# Mutating an antibody Fv against the flagellar biosynthesis regulator FlaF

Target, FlaF: MSEALLSAQASTPVQPGASAPRPAGVNAYARRRSAKQQEAEVFARATRSLREAMGTDPAPMAVARAVADNRRLWDAVNIAVMDPTNQLPRELRAQIASIARAVLRECGEEKPDLSFIADMNEQVAGGLWS

Starting Fv, with heavy (HC) and light (LC) chains each numbered sequentially: VH: QVQLQQSGAELVRPGTSVKISCKASGYTKRHPLMGWVKQRPGHGLEWIGDIYVEIQLTNYNEKFKGKATLTADTSSSTAYMQLSSLTSEDSAVYFCATRDGYFWYWGQGTTLTVSS VL: DIQMTQSSSSFSVSLGDRTTITCKASEDISNNLAWFQQKPGNAPRLLISGAKYRFTGVPSRFSGSGSGKDYTLSITSLQTEDVATYYCQQRHSRKKTFGGGTKLEIK

Structure prediction before any mutation:
């Protein structure tokens, strides 16, 4: 889940493989928390983008940008849960796929329901899996 | 404009179940959220849970898991809350409330009295 | 779950005065906050959505402000019909929660 989501959000150049010469002090626990923290941050940014577009005086193109960001995010979510190597429980994967389909359909509408998309981001970020 | 009409007051015995309905009209969005709220005298508003009607996705307050069951019938635009194993602590006014876009609309409330 | 705290359970306020009601979230809710007014025997009524956006028909003497974890409902020039209990609700998480309520009373 986390790697697929981060890949969907990453438009940066390909990183060199994890560098063997790392600064002293990097530890395994920090790395695991960083990955989960990065996943939460991706959903938070996408949700913030939607909330700003729902304001009374959004920046030009704010809705289009928010929709594009969330389409990218939910495309990645859908791919991740459809991957046969995904370790989430089968029923949970089906539920997330159903949510992803509804969100992606909404992203394709001329006047998308931004509140619904933001709510679905919260379902994933709020621990739908726990 | 969204309007919600709840079923009438209920007087029931302990240990039984009750099903409260909430009929909606006037939605402008494809994915309305229907929530349920409990209010006892001297207590504030307590969120029970909600349902995204179109996709049948439910969320429950942990306190109400096993007590409340939320369902919806999209063909009749009606949401339901069943309360089971009723006790006097379940005596309250129960509201349905829905979000359509940015705005919340409330039903009129359903008074439940659980009395031996 | 995100806890919502309204620090005062009641205020006594004179007619015509300004008053403020506060609401604090246990974590940043990014302005995903609503204010409701409830009079005895009635359903709650939406006043403010998105922390600061007044619902249609709500008098301009009601205003909302705040960000992050800290939010405020302000009522200027208090009227008799404003005597009610006021609730905040966060809609940031899927488990939407209410504050405990603040009852306004007339001195």
């Amino acid at each position: 889940m986390s790697e697929a989501l981060l890949s969907a959000q990453a438009s940066t150049p390909v990183q060199p493989g994890a560098s063997a010469p790392r600064p002293a002090g990097v530890n395994a626990y920090a790395r695991r928390r960083s990955a989960k923290q990065q996943e939460a941050e991706v959903f938070a940014r996408a949700t913030r983008s939607l909330r700003e577009a729902m304001g009374t005086d959004p920046a030009p193109m704010a809705v289009a940008r928010a929709v594009a960001d969330n389409r990218r995010l939910w495309d990645a979510v859908n791919i991740a849960v459809m991957d046969p190597t995904n370790q989430l429980p089968r029923e949970l994967r089906a539920q997330i796929a159903s949510i992803a389909r509804a969100v992606l359909r909404e992203c394709g509408e001329e006047k998308p329901d931004l509140s619904f998309i933001a709510d679905m981001n919260e379902q994933v970020a709020g621990g739908l899996w726990s | 404009q969204v309007q919600l009409q709840q079923s009438g007051a209920e007087l029931v015995r302990p240990g039984t179940s009750v099903k409260i309905s909430c009929k909606a009209s006037g939605y402008t969005k494809r994915h309305p959220l229907m929530g349920w709220v409990k209010q006892r005298p001297g207590h504030g508003l307590e969120w029970i849970g909600d349902i995204y009607v179109e996709i049948q996705l439910t969320n429950y307050n942990e306190k109400f898991k096993g007590k409340a069951t939320l369902t919806a019938d999209t063909s009749s635009s009606t949401a339901y809350m069943q309360l089971s194993s009723l006790t006097s602590e379940d005596s309250a006014v129960y509201f349905c409330a829905t979000r359509d876009g940015y705005f919340w609309y409330w039903g009129q409330g359903t008074t439940l009295t659980v009395s031996s | 779950d995100i806890q919502m705290t309204q620090s005062s359970s009641s205020f006594s306020v004179s007619l015509g005065d300004r008053t403020t009601i506060t609401c604090k979230a246990s974590e940043d809710i990014s302005n995903n906050l609503a204010w409701f007014q409830q009079k005895p025997g009635n359903a709650p009524r939406l006043l403010i959505s998105g922390a600061k956006y007044r619902f249609t028909g709500v008098p301009s003497r009601f205003s909302g402000s705040g960000s992050g974890k800290d939010y405020t409902l302000s009522i200027t020039s208090l009227q008799t019909e404003d005597v009610a209990t006021y609730y905040c609700q966060q809609r940031h998480s899927r488990k939407k929660t209410f504050g405990g309520g603040t009852k306004l009373e007339i001195k």

All structures and binding outcomes here are computer predictions, not measurements.

## Round 1: HC G101N, LC N31K

HC G101N with LC N31K was predicted to be harmless, and the starting design remained the current lead. In CDR-H3, HC Gly101 had hydrogen-bonded through its backbone to FlaF Ser115. Asparagine bonded to the target backbone at Pro112, Leu114 and Ser115 and leaned against Met54, while LC Lys31 only grazed FlaF Arg51. The added contacts brought no evident benefit.

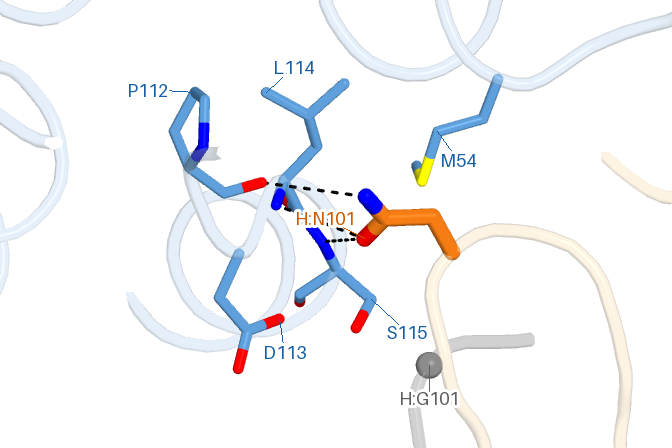
HC G101N near FlaF Met54 and Pro112 to Ser115, with the old side chain gray, the new one orange and target residues blue. Dashes in these pictures mark polar contacts in a single prediction; the text follows the consensus of the predictions, so the two can differ.

## Round 2: HC D100R, LC S30I, LC H92Y

Combining HC D100R, LC S30I and LC H92Y left predicted binding about level, so none was kept. The Fv settled differently, with the previously idle LC position 30 against FlaF Arg48 and Glu52, and LC Tyr92 against Arg51. HC position 100 stayed unengaged. Losing the HC contacts with FlaF Asp113 and Ser115 may have offset these gains.

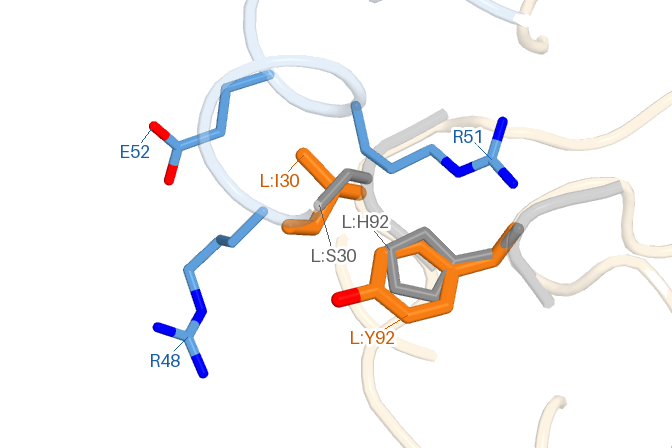
LC H92Y and S30I beside FlaF Arg48, Arg51 and Glu52, with the old binder superimposed on the new pose.

## Round 3: HC L57Y, HC Y102H

HC L57Y plus HC Y102H made a poorer predicted binder. HC Leu57, in CDR-H2, had nestled against FlaF Ile99, Met120 and Gln123; tyrosine lay against Gln95 and Leu128 instead, perhaps too long for that largely nonpolar patch. HC His102 still touched FlaF Met54 but lacked the original tyrosine's hydrogen bond to its backbone. Either loss could have mattered.

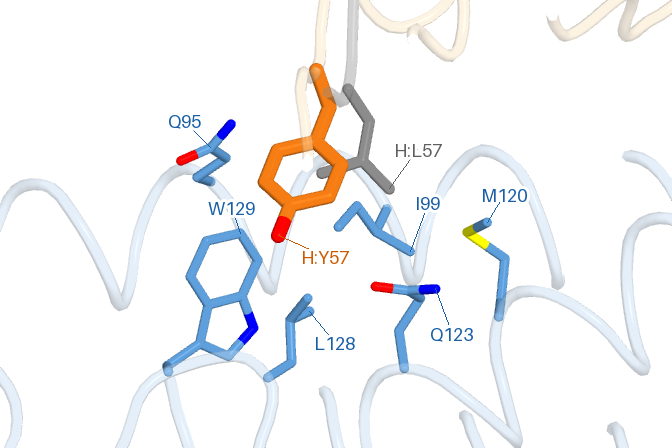
HC L57Y among FlaF Gln95, Ile99, Met120, Gln123 and Leu128.

## Round 4: HC H31I, HC Y52E, HC I55F

Together, HC H31I, Y52E and I55F were predicted to be very harmful. All three original residues had rested on FlaF Phe116, and HC Tyr52 had also hydrogen-bonded to Asp119. The variant could not be placed reliably, so any explanation is tentative, but glutamate would have replaced a ring with a negative charge beside that aspartate.

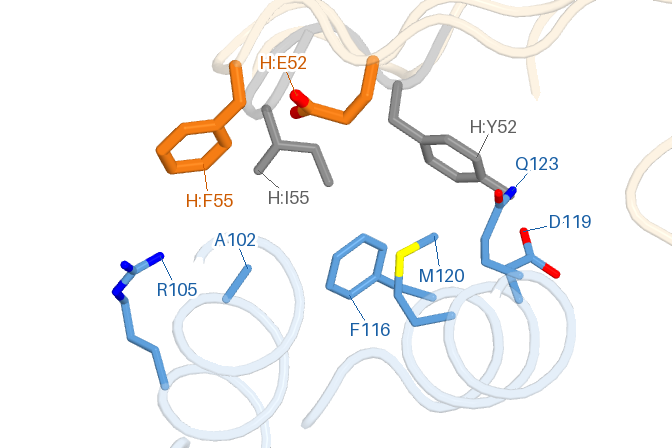
HC I55F and Y52E near FlaF Phe116, Asp119 and Met120, with the variant overlaid on the earlier pose.

## Round 5: HC Y52R, HC L57M, LC N32D

Predicted binding fell with HC Y52R, HC L57M and LC N32D. HC Arg52 formed a salt bridge with FlaF Asp119 but left Met120, and HC Met57 missed Ile99. LC Asp32, despite its complementary charge, lost the asparagine's hydrogen bond to FlaF Arg51. HC Ile55 also left FlaF Phe116, suggesting that the salt bridge did not repay the looser fit.

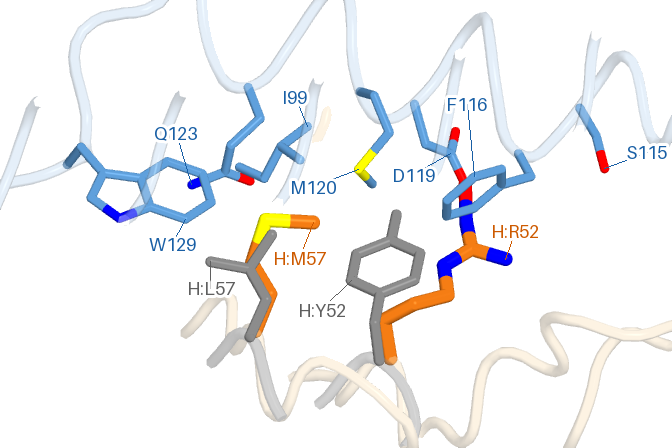
HC Y52R and L57M beside FlaF Ile99, Phe116, Asp119, Met120 and Gln123.

## Round 6: HC Y52R, HC N59D

Pairing HC Y52R with HC N59D gave a much poorer predicted binder. Arginine again bridged to FlaF Asp119, this time retaining Met120, while HC position 59 only brushed FlaF Gln123 before and after. HC Ile55 again lost FlaF Phe116, and HC Gly101 lost Ser115. Arginine may have disturbed its neighbors, although the contacts did not explain so large a drop.

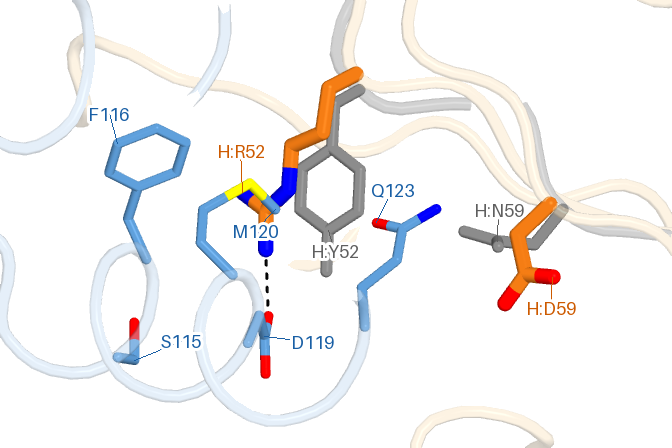
HC Y52R and N59D near FlaF Phe116, Asp119, Met120 and Gln123.

## Round 7: HC H31W, HC L57Y, LC R94H

The combination of HC H31W, HC L57Y and LC R94H was predicted to do substantial harm. The original residues had touched FlaF Phe116, the Ile99 patch and Gln123, respectively. Larger rings at both HC sites might have crowded the interface, but no trustworthy complex emerged to show it.

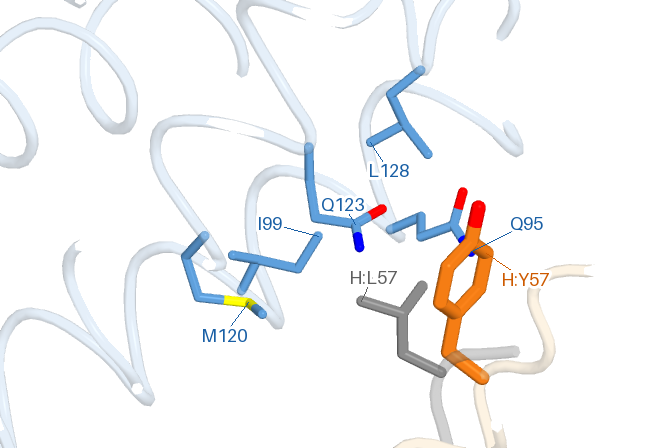
HC L57Y near FlaF Gln95, Ile99, Met120 and Gln123, with the variant superimposed on the earlier pose.

## Round 8: HC K29S, HC H31Y

HC K29S and H31Y, both in CDR-H1, were predicted to be neutral together and were set aside. HC Ser29 hydrogen-bonded to FlaF Asp113, where lysine had simply rested. HC Tyr31 kept FlaF Phe116 and added Ala102, so a ring somewhat larger than histidine appeared to fit. Contacts with target Ser115, Met54 and Gln123 slipped elsewhere.

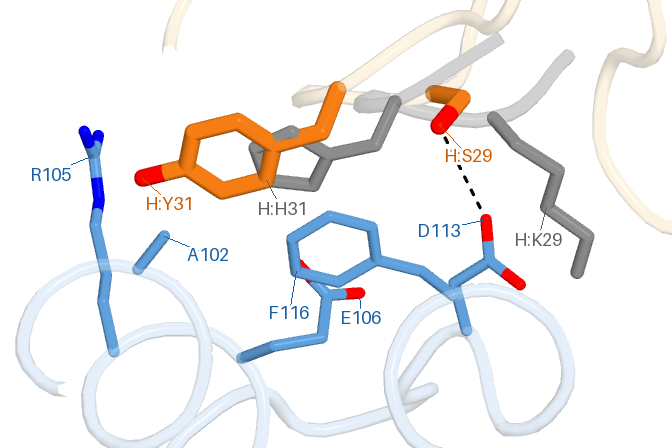
HC H31Y and K29S beside FlaF Ala102, Asp113 and Phe116.

## Round 9: HC R30P, HC L57W, HC Y102H

With HC R30P, L57W and Y102H, the Fv became a far poorer predicted binder. HC Arg30 had formed salt bridges with FlaF Glu106 and Glu109 and bonded to the Lys111 backbone, none of which a proline side chain can do. Tryptophan added bulk at HC 57, and histidine shortened HC 102. The modelled placement was too uncertain to divide the blame.

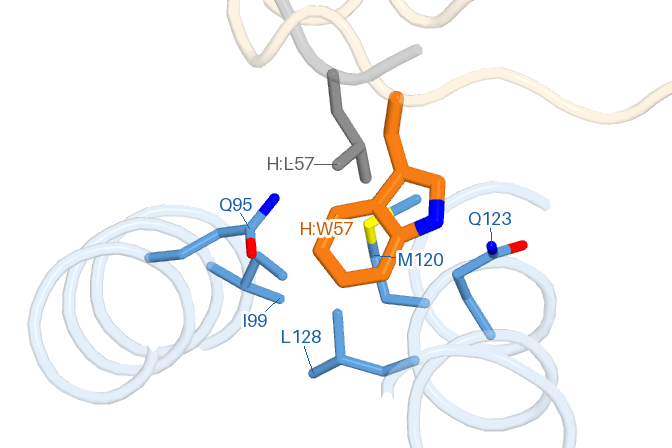
HC L57W among FlaF Gln95, Ile99, Met120, Gln123 and Leu128.

## Round 10: HC H31D, HC L57G, LC S93N

HC H31D, HC L57G and LC S93N were predicted to be harmful as a set. The Fv moved, leaving HC Asp31 only skimming FlaF Phe116 and HC Gly57 away from Ile99 and Met120. LC Asn93 offered just a faint touch on FlaF Glu122. Stripping cover from the target's hydrophobic side chains was a plausible cause.

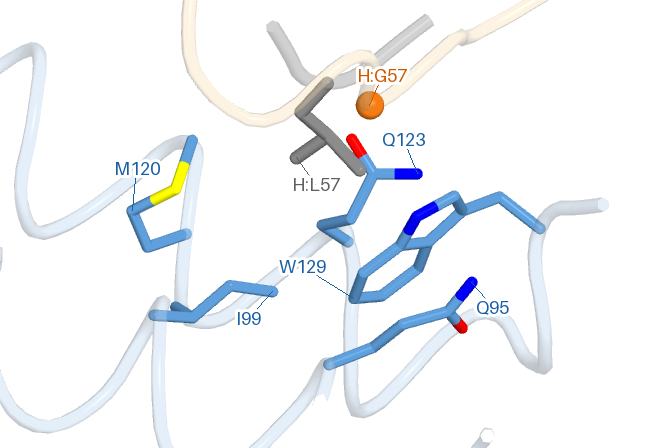
HC L57G near FlaF Ile99, Met120 and Gln123.

## Round 11: HC K29G, LC S30I

HC K29G with LC S30I was predicted to be helpful, and this variant became the current lead. Glycine gave up the contact with FlaF Asp113, while isoleucine gave CDR-L1 a nonpolar contact with Ala44 that serine had lacked. HC Glu54 gained a salt bridge with FlaF Arg105, and HC Ile55 reached Met120. Neither mutation could be credited alone, and LC S30I had been part of a neutral set in round 2.

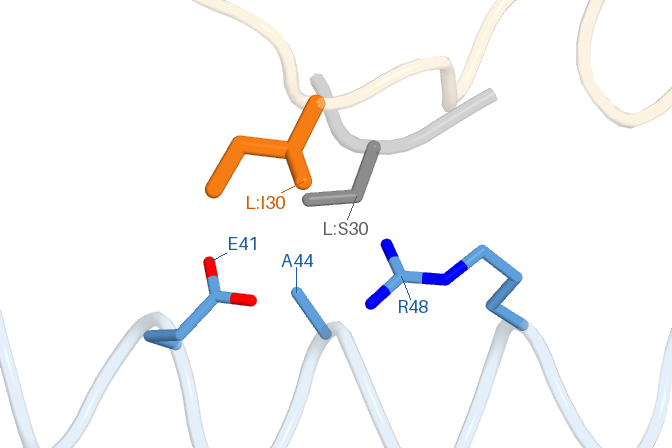
LC S30I beside FlaF Glu41, Ala44 and Arg48, with the old binder overlaid on the new pose.

## Round 12: HC Y52G, LC I30R, LC S93T

Adding HC Y52G, LC I30R and LC S93T yielded a much poorer predicted binder, with no dependable docking geometry. Glycine removed the tyrosine that had engaged FlaF Asp119 and Met120. Arginine replaced the nonpolar partner of Ala44 and may have been repelled by nearby FlaF Arg48. LC Ser93 had been only marginally involved.

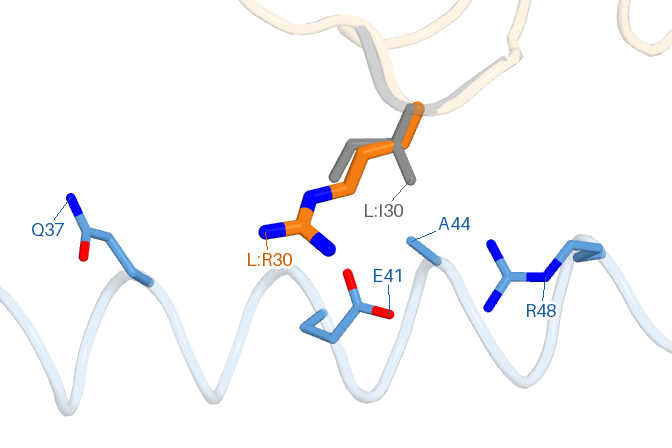
LC I30R near FlaF Glu41, Ala44 and Arg48, with the variant placed on the earlier pose.

## Round 13: LC R91H, LC R94S

In CDR-L3, LC R91H and R94S were predicted to make little difference, and the current lead stood. LC Arg91 had bridged to FlaF Asp119 while sitting near the like-charged Arg51; histidine gave up both the attraction and the repulsion. As the Fv repositioned, LC Ser94 contacted FlaF Asp119 and hydrogen-bonded to Glu122, replacing arginine's contacts with Gly127 and Leu128.

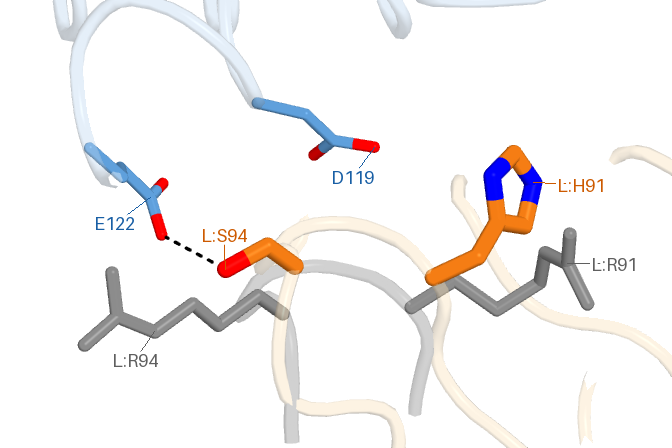
LC R94S and R91H near FlaF Asp119 and Glu122, with the old binder superimposed on the new pose.

## Round 14: LC N31K, LC R91Q, LC H92Y

LC N31K, R91Q and H92Y produced a better predicted binder, and all three were carried into the current lead. In a changed orientation, LC Tyr92 lay against FlaF Arg51 and bonded to it through its own backbone, whereas histidine had only brushed the Glu122 region. Neutral LC Gln91 gave up the bridge to FlaF Asp119 but removed a positive charge near Arg51. LC Lys31 found no stable partner, and LC Ile30 now met FlaF Glu52.

Neither engaging Arg51 (round 2) nor easing the repulsion (round 13) had come with a gain, so the two may have worked together here.

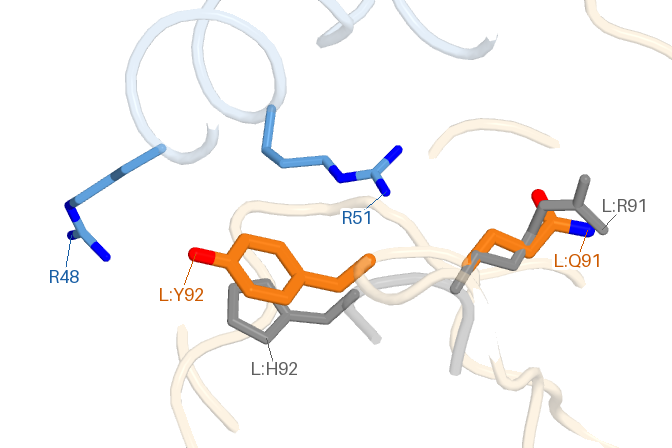
LC H92Y and R91Q beside FlaF Arg48 and Arg51, with the old binder overlaid on the new pose.

## Round 15: HC R30S, HC D100R, HC Y102T

HC R30S, D100R and Y102T were predicted to be harmful and were dropped. HC Ser30 managed a hydrogen bond to FlaF Glu106 but lost the salt bridges and the bond to Lys111. HC position 100 remained unengaged, and HC Thr102 surrendered only a slight touch on FlaF Met54, making the lost arginine the likeliest cause.

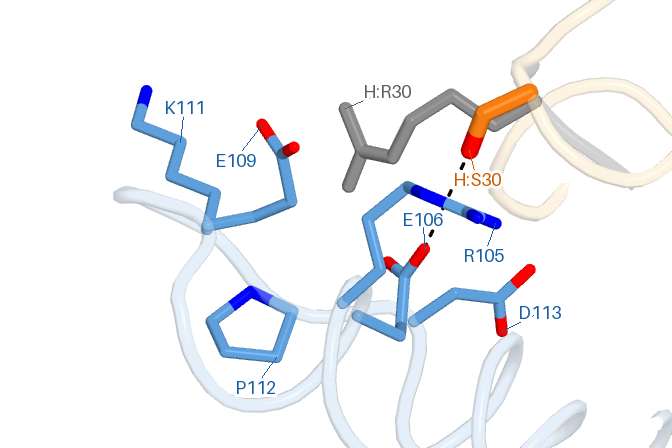
HC R30S near FlaF Glu106, Glu109 and Lys111.

## Round 16: HC R30P, LC Q91N, LC Y92L

HC R30P with LC Q91N and Y92L was a poorer predicted binder than the current lead. Proline scarcely reached FlaF Glu106 and made no salt bridges. LC Leu92 preserved tyrosine's interactions with FlaF Arg51, and LC Asn91 lost only glancing contacts. Suspicion again fell on the removal of HC Arg30.

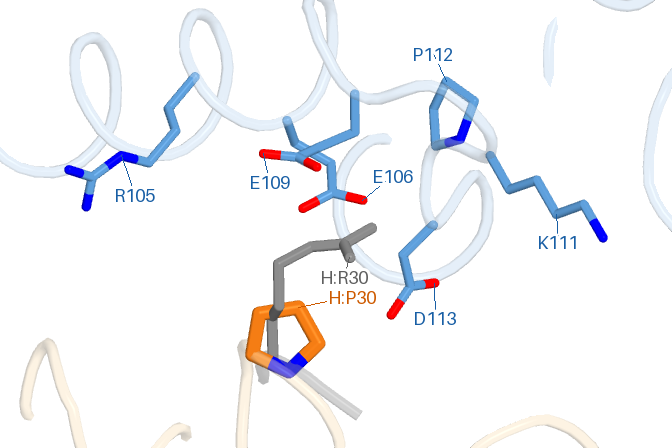
HC R30P near FlaF Glu106, Glu109 and Lys111.

## The final design

The round 14 variant was the best overall and a far better predicted binder than the start, with a confidently modelled interface. It carried HC K29G and LC S30I, N31K, R91Q and H92Y.

Final Fv: VH: QVQLQQSGAELVRPGTSVKISCKASGYTGRHPLMGWVKQRPGHGLEWIGDIYVEIQLTNYNEKFKGKATLTADTSSSTAYMQLSSLTSEDSAVYFCATRDGYFWYWGQGTTLTVSS VL: DIQMTQSSSSFSVSLGDRTTITCKASEDIIKNLAWFQQKPGNAPRLLISGAKYRFTGVPSRFSGSGSGKDYTLSITSLQTEDVATYYCQQQYSRKKTFGGGTKLEIK

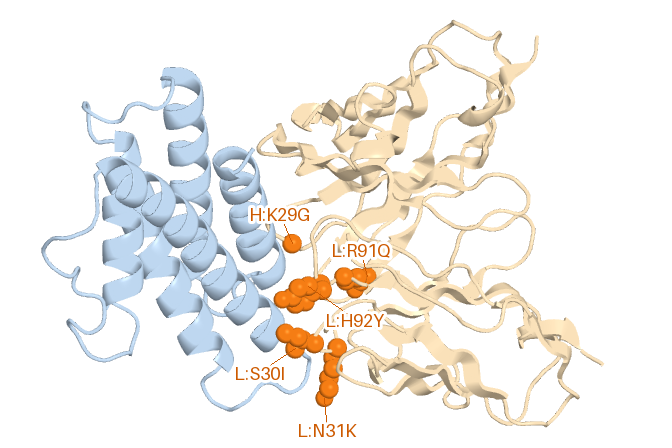
The final complex, with FlaF pale blue, the Fv pale orange and side chains that differ from the start as orange spheres.

## What FlaF wants from a binder

Because mutations always came in groups, these preferences are inferences. On the heavy chain, the predictions favored a long, positive side chain at HC 30, facing FlaF Glu106 and Glu109. They also favored close cover for FlaF Phe116, Met120 and Ile99: histidine or tyrosine at HC 31, isoleucine at HC 55, leucine at HC 57, and tyrosine at HC 52, whose hydroxyl could bond to Asp119. HC Arg99 supplied a further salt bridge, to FlaF Asp113.

On the light chain, they favored isoleucine at LC 30 against FlaF Arg48 and Glu52, with neutral glutamine at LC 91 and tyrosine at LC 92 beside Arg51. LC Tyr53 bonded to FlaF Thr56 and Asp57, and LC Arg94 to Glu122 and Gln123, although serine at LC 94 appeared tolerable.

The changes to avoid were replacing HC Arg30, putting a charge or glycine at HC 52, and exchanging HC Leu57 for a large ring or glycine. Every variant that did so was a poorer predicted binder, even when it gained a salt bridge.